# Mutating a minibinder against a tetratricopeptide repeat protein

The target was a Geodermatophilaceae protein containing a tetratricopeptide repeat group 5 domain, and the sequence used may be just one domain. The site lay on its C-terminal helices, where hydrophobic side chains sit among charged ones.

Target sequence: MLACWRWDETRDPALESELRAGADLHPSTRVDLADLLRTAGRLDEARSALEAGALRSEEESWRPLGSLLAEEFDHPVAAAAAYRAGIDAGDLHCHHDLGVLLLDQGDVDGAIEQLLRGAEGGDQLAARVLRQVLDAES

Starting binder, 67 residues: SRRERAAYIAAEFDELAEKHRGGSPLARLYLRLARIEWEASGNTNIEAALEFLRRLDRTLEEIDARR

Co-folded model of the target and the binder:
């Protein structure tokens, strides 16, 4: 059984060595390693892991990297850049995350554009957030 | 058929969009979003769609009346 399944089920920090061994073989395992590191408060290590994935063109790394930069490093410019890179790599859920980041910055028009693109791509969470924004504007 | 009902509903959304083409940017965004949400539901019940469109039309008129 893959360590990523055990991480999802148990959240056991003892899985770190197994996740690290698999991180270069499976992008989802690298993301789980970064999640373990973030959960443990090892934020610089989590960032380094996700940046390594991004450097290897692993599209799965961009959205968690953006979240980490925005929420743990309070670096909205770098977070937006990560989300935009995720969009360019085909991760349409990054539209939602970028939209929420833009709302937090007060850029309502930019947020609406991103949330609409996420909704058009089938992201139901983006559609729900967009409706909340439009209701507040009406 | 299910495909025919969906086409009928799409045509009704097209008519509502035409009615409101001169509406505010907010009203037009509301309509675009409502259409996305309806299509994602997969619902092809004609009676439910027409009721949804009536409520949507009222909402769009209310948005534009507040300007």
């Amino acid at each position: 059984m893959l360590a990523c399944w055990r991480w999802d089920e148990t959240r056991d920090p003892a899985l770190e060595s197994e996740l690290r061994a698999g991180a270069d073989l499976h992008p989802s395992t690298r993301v789980d390693l970064a999640d373990l590191l973030r959960t443990a408060g090892r934020l610089d290590e989590a960032r380094s892991a996700l940046e390594a994935g991004a450097l290897r063109s692993e599209e799965e790394s961009w959205r968690p990297l953006g979240s980490l930069l925005a929420e743990e490093f309070d670096h909205p410019v770098a977070a937006a850049a990560a989300y935009r890179a995720g969009i360019d790599a085909g991760d349409l859920h990054c539209h939602h995350d970028l939209g929420v980041l833009l709302l937090d910055q007060g850029d309502v028009d930019g947020a609406i554009e991103q949330l609409l693109r996420g909704a058009e791509g089938g992201d139901q969470l983006a559609a729900r957030v967009l409706r909340q924004v439009l209701d507040a504007e009406s | 058929s299910r495909r025919e009902r969906a086409a009928y509903i799409a045509a009704e959304f097209d008519e509502l969009a035409e009615k409101h083409r001169g509406g505010s940017p907010l009203a037009r965004l509301y309509l675009r979003l409502a259409r996305i949400e309806w299509e994602a539901s997969g619902n092809t019940n004609i009676e439910a769609a027409l009721e949804f469109l009536r409520r949507l039309d009222r909402t769009l008129e209310e948005i534009d009346a507040r300007r």

All structures and binding effects came from computational prediction, not measurement. Below, residues numbered above 100 are the target's and the rest are the binder's. Each variant was built on the best design so far, called the reference, and compared with it.

## The contact face of binder helix 2

The first variant changed leucine 26 to methionine, arginine 32 to asparagine and glutamate 37 to aspartate. Leu26 had packed against Leu134, Glu137 and Ser138, Arg32 had touched Leu116 and paired with Glu120, and Glu37 had formed a salt bridge with Arg131. The predicted effect was much weaker binding. No reliable pose emerged, perhaps because the shorter side chains could not span the two salt bridges.

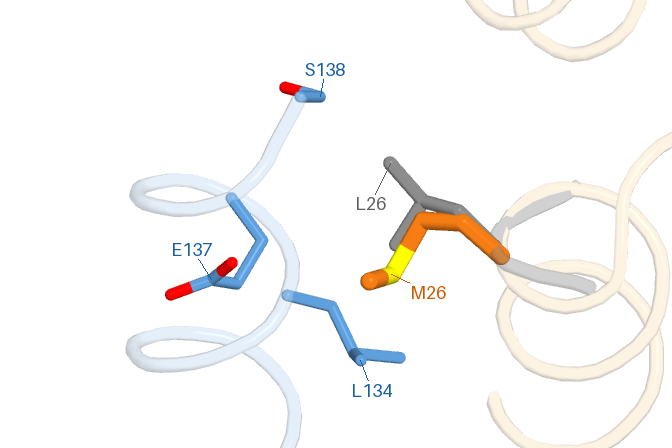
Leucine 26 to methionine, overlaid on the earlier pose near Leu134, Glu137 and Ser138, with the old side chain gray, the new orange and the target blue. Each close-up shows one of several predicted models, with close polar atoms joined by dashes; the discussion ignores those that don't recur across predictions.

Next came leucine 26 to threonine, tyrosine 30 to arginine and glutamate 37 to lysine. Tyr30 had rested on Leu134 and hydrogen-bonded to Asp135. Under these mutations, the predicted interface became far weaker, and its geometry uncertain. Two new positive charges near Arg131 may have been repelled.

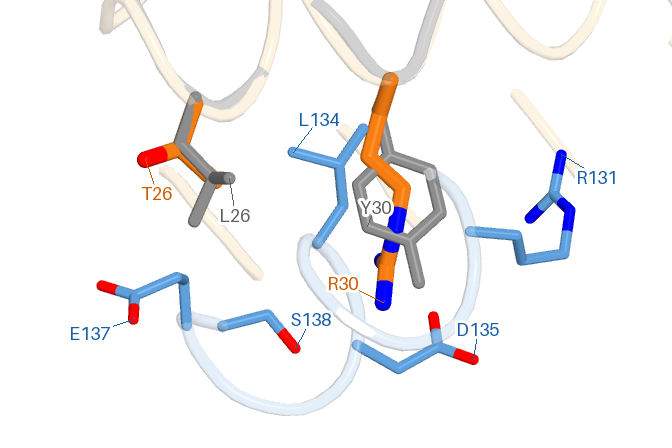
Tyrosine 30 to arginine and leucine 26 to threonine, overlaid on the earlier pose near Arg131, Leu134 and Asp135.

Leucine 26 to arginine was paired with glutamate 37 to threonine, altering the contacts with Leu134 and Arg131. This variant was predicted to bind much less strongly than the reference and could not be placed reliably. Threonine cannot form a salt bridge, a plausible cause.

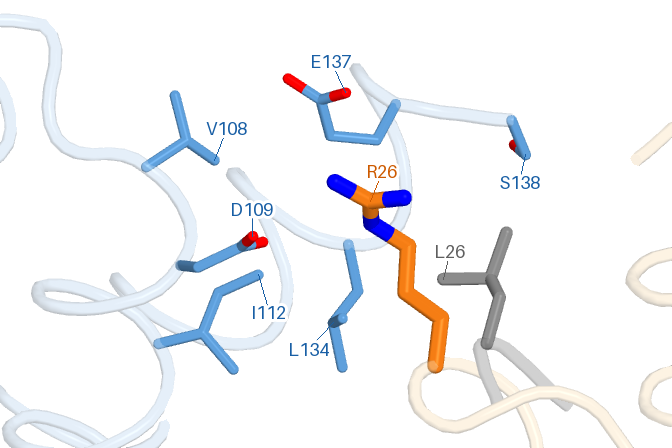
Leucine 26 to arginine, with Ile112, Leu134 and Glu137.

Leucine 26 to arginine then joined tyrosine 30 to glutamate and arginine 32 to lysine, replacing two neighbors of Leu134 and the partner of Glu120. The combination appeared to improve predicted binding and became the reference. Glu30 formed a second salt bridge to Arg131, Arg26 packed on Leu134, and Leu29 gained contact with Leu116, while Lys32 only grazed the target. The added charge pair may have helped. Since Arg26 was tolerated here, the previous loss pointed toward Thr37.

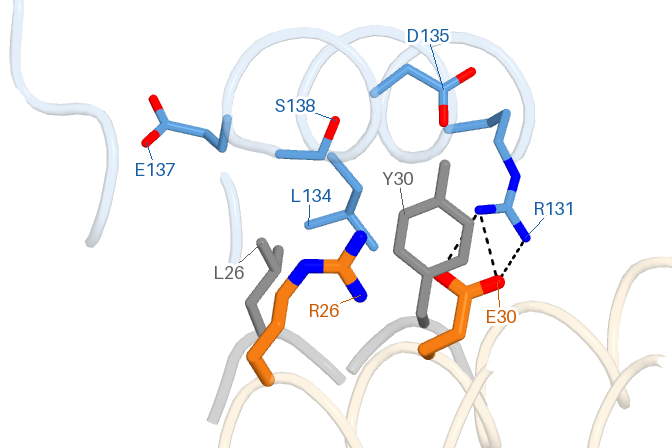
Tyrosine 30 to glutamate and leucine 26 to arginine, with Arg131, Leu134 and Asp135.

Alanine 34 to aspartate and glutamate 37 to tyrosine changed a marginal neighbor of Arg131 and one of its salt-bridge partners. Once both were in the sequence, expected affinity was far lower, with no dependable pose. An acid at 34 apparently could not substitute for one at 37.

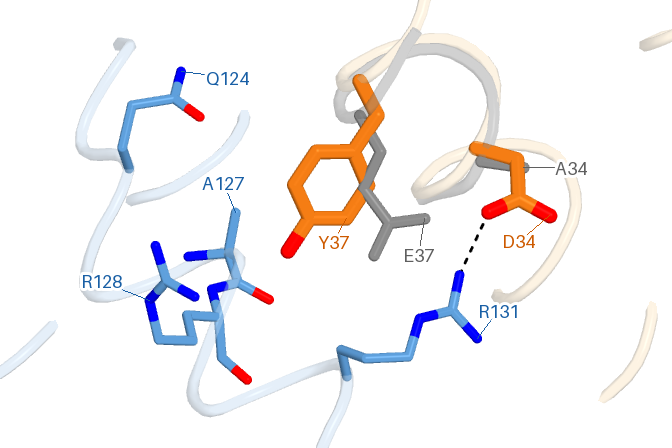
Glutamate 37 to tyrosine and alanine 34 to aspartate, with Ala127, Arg128 and Arg131.

## The hydrophobic patch and its rim

Arginine 26 to glutamate and leucine 29 to glutamate replaced two residues lying against Leu134, the second also against Leu116. The computed result was much weaker binding, and the binder's position was unresolved. Carboxylates are costly to bury against leucines, and nearby target acids may have repelled them.

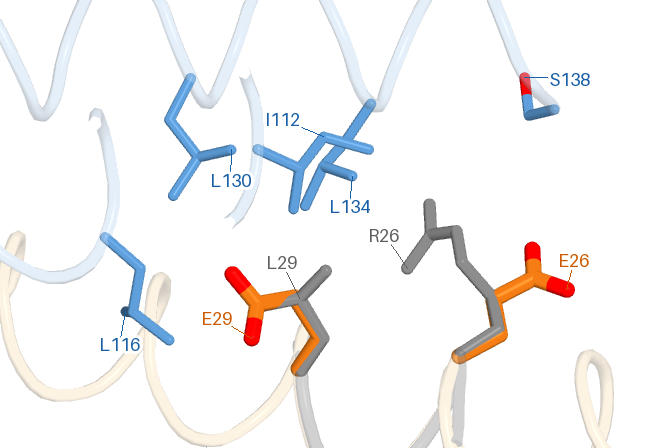
Leucine 29 and arginine 26, each to glutamate, overlaid on the earlier pose near Ile112, Leu116 and Leu134.

Lysine 32 to histidine came with leucine 33 to valine. Lys32 had made little contact, whereas Leu33 had packed against Ala127, Leu130 and Arg131. The modelled interface grew far weaker, and the pose shifted. His32 hydrogen-bonded to the Ala119 backbone and Arg26 paired with Asp135, but Val33 only brushed Arg131, and Leu29 lost both target leucines. The new polar contacts apparently did not repay the lost packing.

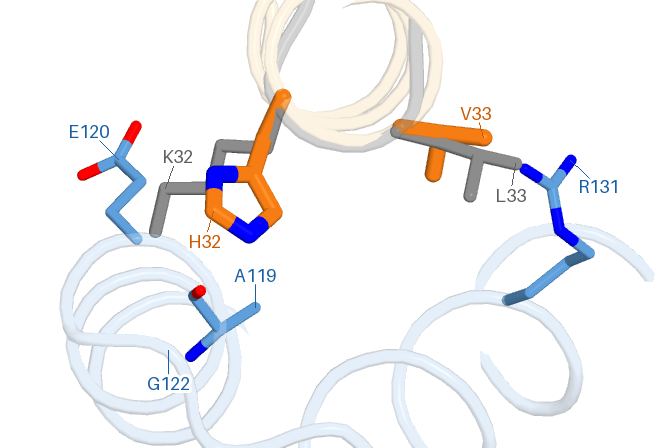
Leucine 33 to valine and lysine 32 to histidine, with the old binder overlaid on the new pose near Ala119, Glu120 and Arg131.

Glutamate 30 to arginine and leucine 33 to glutamate altered a salt bridge to Arg131 and the packing beside it. Computed binding fell far below the reference, without a trustworthy pose. Like charges facing Arg131, an acid buried against Leu130, or both could explain this.

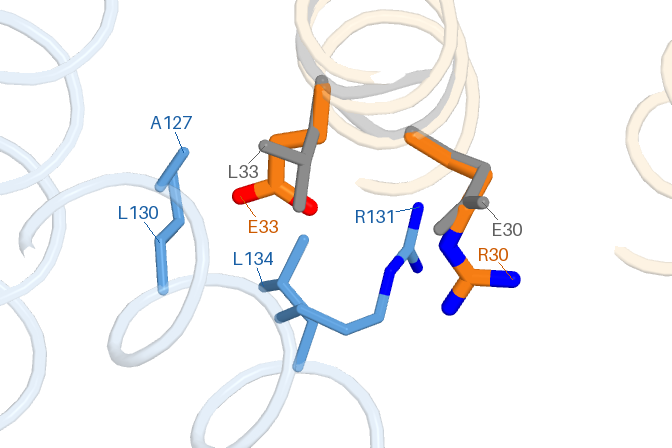
Leucine 33 to glutamate and glutamate 30 to arginine, overlaid on the earlier pose near Ala127, Leu130 and Arg131.

Arginine 26 to tyrosine, leucine 33 to alanine and glutamate 37 to aspartate changed residues touching Leu134, Leu130 and Arg131, respectively. They appeared to impair predicted binding severely, leaving no settled pose. Alanine probably left a gap, and aspartate may have fallen short of Arg131.

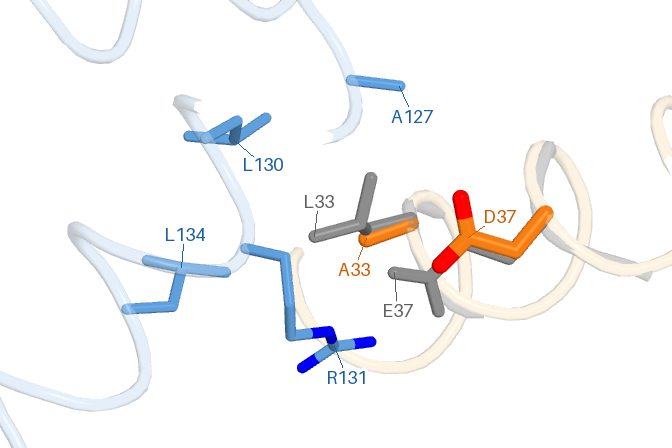
Leucine 33 to alanine and glutamate 37 to aspartate, overlaid on the earlier pose near Ala127, Leu130 and Arg131.

Leucine 29 to tryptophan accompanied alanine 34 to serine. Leu29 had contacted Leu116 and Leu134, while Ala34 had scarcely reached Arg131. With both in place, expected affinity was higher, and this became the reference. Trp29 spread across Asp109, Ile112 and Leu134 and hydrogen-bonded to Glu113, while Ser34 stayed marginal. Lys32 now packed on Leu116 and Leu33 reached Leu134, although Glu30 sat near the like-charged Asp135. The indole, a broad ring with a hydrogen-bond donor, plausibly suited this greasy patch with its acidic rim.

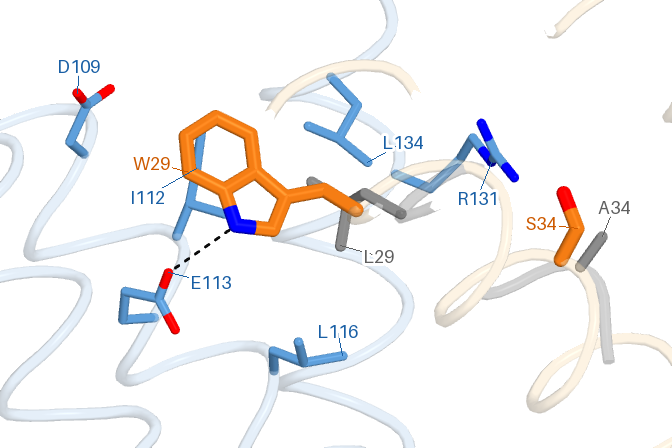
Leucine 29 to tryptophan and alanine 34 to serine, with Ile112, Glu113, Arg131 and Leu134.

Tryptophan 29 to leucine and leucine 33 to isoleucine changed two residues sharing Leu134. The expected effect was far weaker binding. Leu29 returned to Leu116 and Leu134 without the Glu113 bond, and Ile33 kept only Ala127 and Leu130. Ser34 gained a hydrogen bond to Arg131, but the thinner packing probably outweighed it.

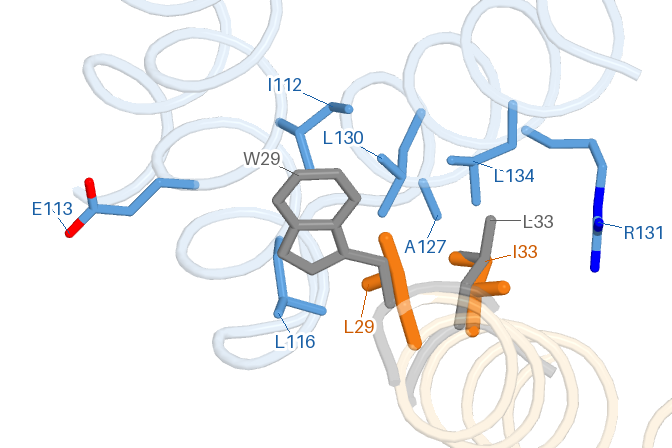
Leucine 33 to isoleucine and tryptophan 29 to leucine, with Glu113, Leu130 and Leu134.

## The ends of the contact face

Isoleucine 36 to histidine was combined with glutamate 37 to aspartate. Ile36 had lain against Ala119 and Glu120, and Glu37 had paired with Arg131. Under these mutations, the predicted interface weakened sharply and had no reliable arrangement. Either the polar ring or the shortened acid could have been responsible.

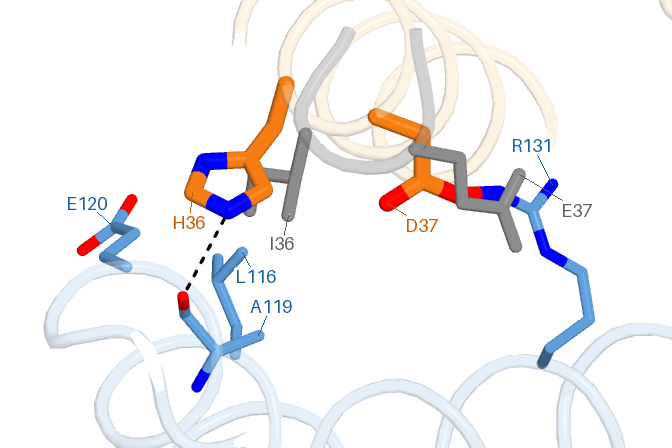
Isoleucine 36 to histidine and glutamate 37 to aspartate, with Ala119, Glu120 and Arg131.

Tyrosine 8 to glutamate came with arginine 26 to tyrosine. Tyr8, in helix 1, had no steady target contact, while Arg26 had packed on Leu134 and hydrogen-bonded to its backbone. The variant was predicted to bind more strongly than the reference and replaced it. Tyr26 packed against Ile112, Leu134 and Glu137 and hydrogen-bonded to Asp109. Trp29 added packing on Glu113, and Arg67 bonded to the Glu137 backbone. Glu8 stayed out of contact, so the new ring seemed the likelier contributor, though it was never tested alone.

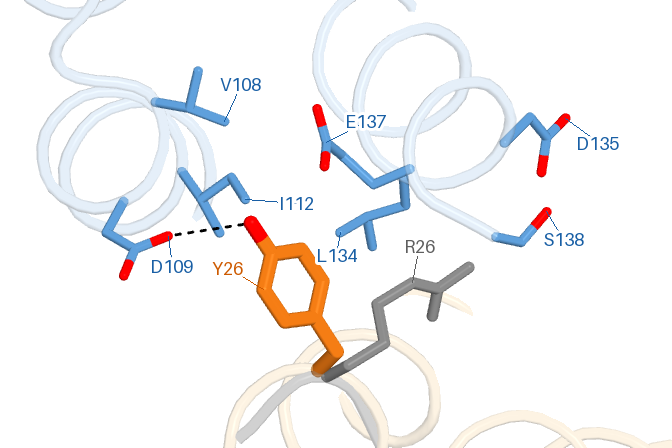
Arginine 26 to tyrosine, with Asp109, Ile112, Leu134 and Glu137.

## The aromatic pair, the acids and the binder's C-terminus

Tryptophan 29 to histidine and arginine 67 to glutamate replaced the hydrogen-bond partners of Glu113 and the Glu137 backbone. They appeared to impair predicted binding greatly. His29 retained only Ile112 and Leu134, and Glu67 made no lasting contact. The smaller ring probably could not reach the acidic rim.

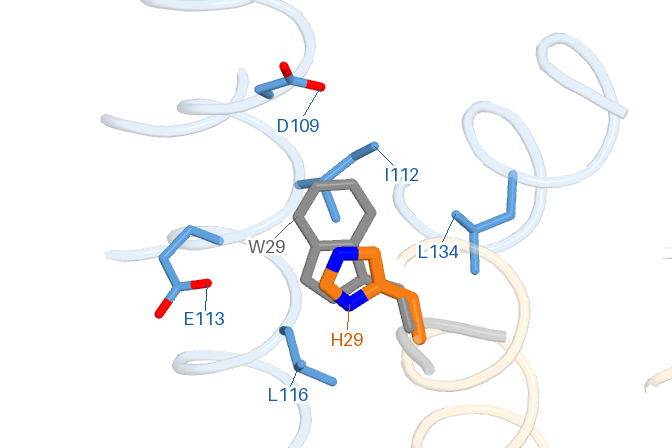
Tryptophan 29 to histidine, with Asp109, Ile112, Glu113 and Leu134.

Tyrosine 26 to valine, glutamate 30 to glutamine and arginine 67 to glutamate changed the partners of Asp109, Arg131 and Glu137. Once they were introduced, expected affinity was much lower. Val26 merely skimmed Ser138, Glu67 disengaged, and Trp29 lost Asp109 and Glu113. Gln30 hydrogen-bonded to Arg131 and Ser138 in place of the salt bridge. Tyr26 may have been helping to position Trp29.

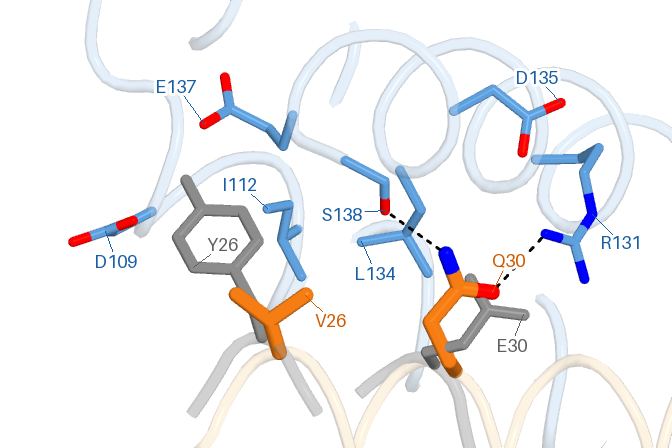
Glutamate 30 to glutamine and tyrosine 26 to valine, with Asp109, Arg131, Leu134 and Ser138.

Glutamate 37 to glutamine, at the Arg131 salt bridge, was paired with arginine 66 to glutamine, which replaced a faint contact with Ser138. The predicted effect was much weaker binding, with no convincing pose. Glutamine keeps glutamate's length, suggesting that the charge mattered.

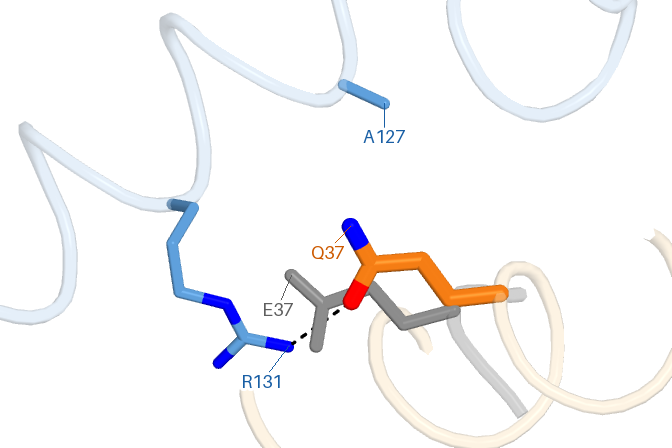
Glutamate 37 to glutamine, with Ala127 and Arg131.

Leucine 33 to histidine and glutamate 37 to arginine again changed the residues meeting Leu130 and Arg131. The modelled interface became far weaker, and its pose indeterminate. A polar ring in the hydrophobic patch and one arginine facing another were both plausible penalties.

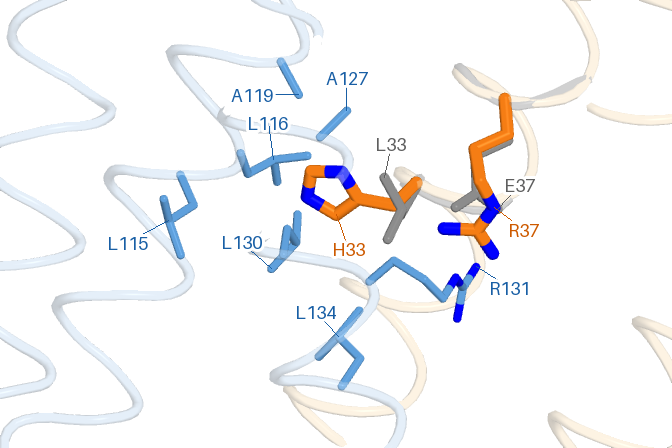
Leucine 33 to histidine and glutamate 37 to arginine, overlaid on the earlier pose near Ala127, Leu130 and Arg131.

## The complex as a whole

The best design carried Glu8, Tyr26, Trp29, Glu30, Lys32 and Ser34. It had a confidently modelled interface and far stronger predicted binding than the start.

Final sequence: SRRERAAEIAAEFDELAEKHRGGSPYARWELKLSRIEWEASGNTNIEAALEFLRRLDRTLEEIDARR

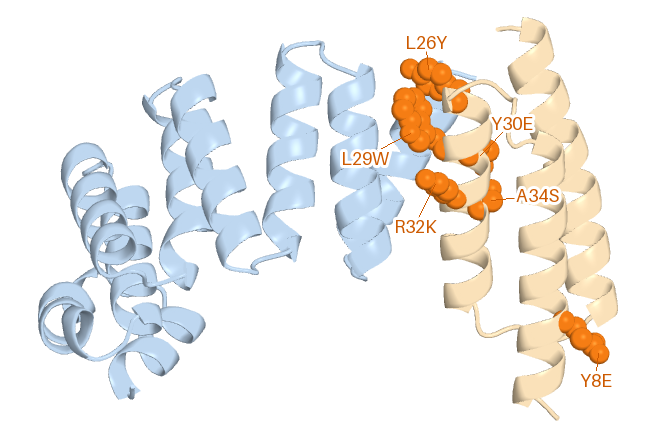
The final complex, with the target pale blue, the binder pale orange and side chains differing from the start as orange spheres.

The predictions favored one helix that covered the hydrophobic patch and complemented its charged rim. At binder positions 26 and 29, they preferred large aromatics with hydrogen-bond donors: tyrosine and tryptophan covered Ile112 and Leu134 while reaching Asp109 and Glu113. They favored leucine at 33 against Ala127, Leu130 and Leu134, and glutamates at 30 and 37 paired with Arg131. Lys32 on Leu116, Ile36 on Ala119 and Arg67 at the Glu137 backbone completed the interface, with less evidence for each.

Every variant that replaced Leu33 or Glu37 was predicted to bind far more weakly, although each also carried other mutations. The predictions argued against acids on the hydrophobic patch, smaller side chains in place of the two aromatics, positive charges facing Arg131, and shortening or neutralizing the acid at 37.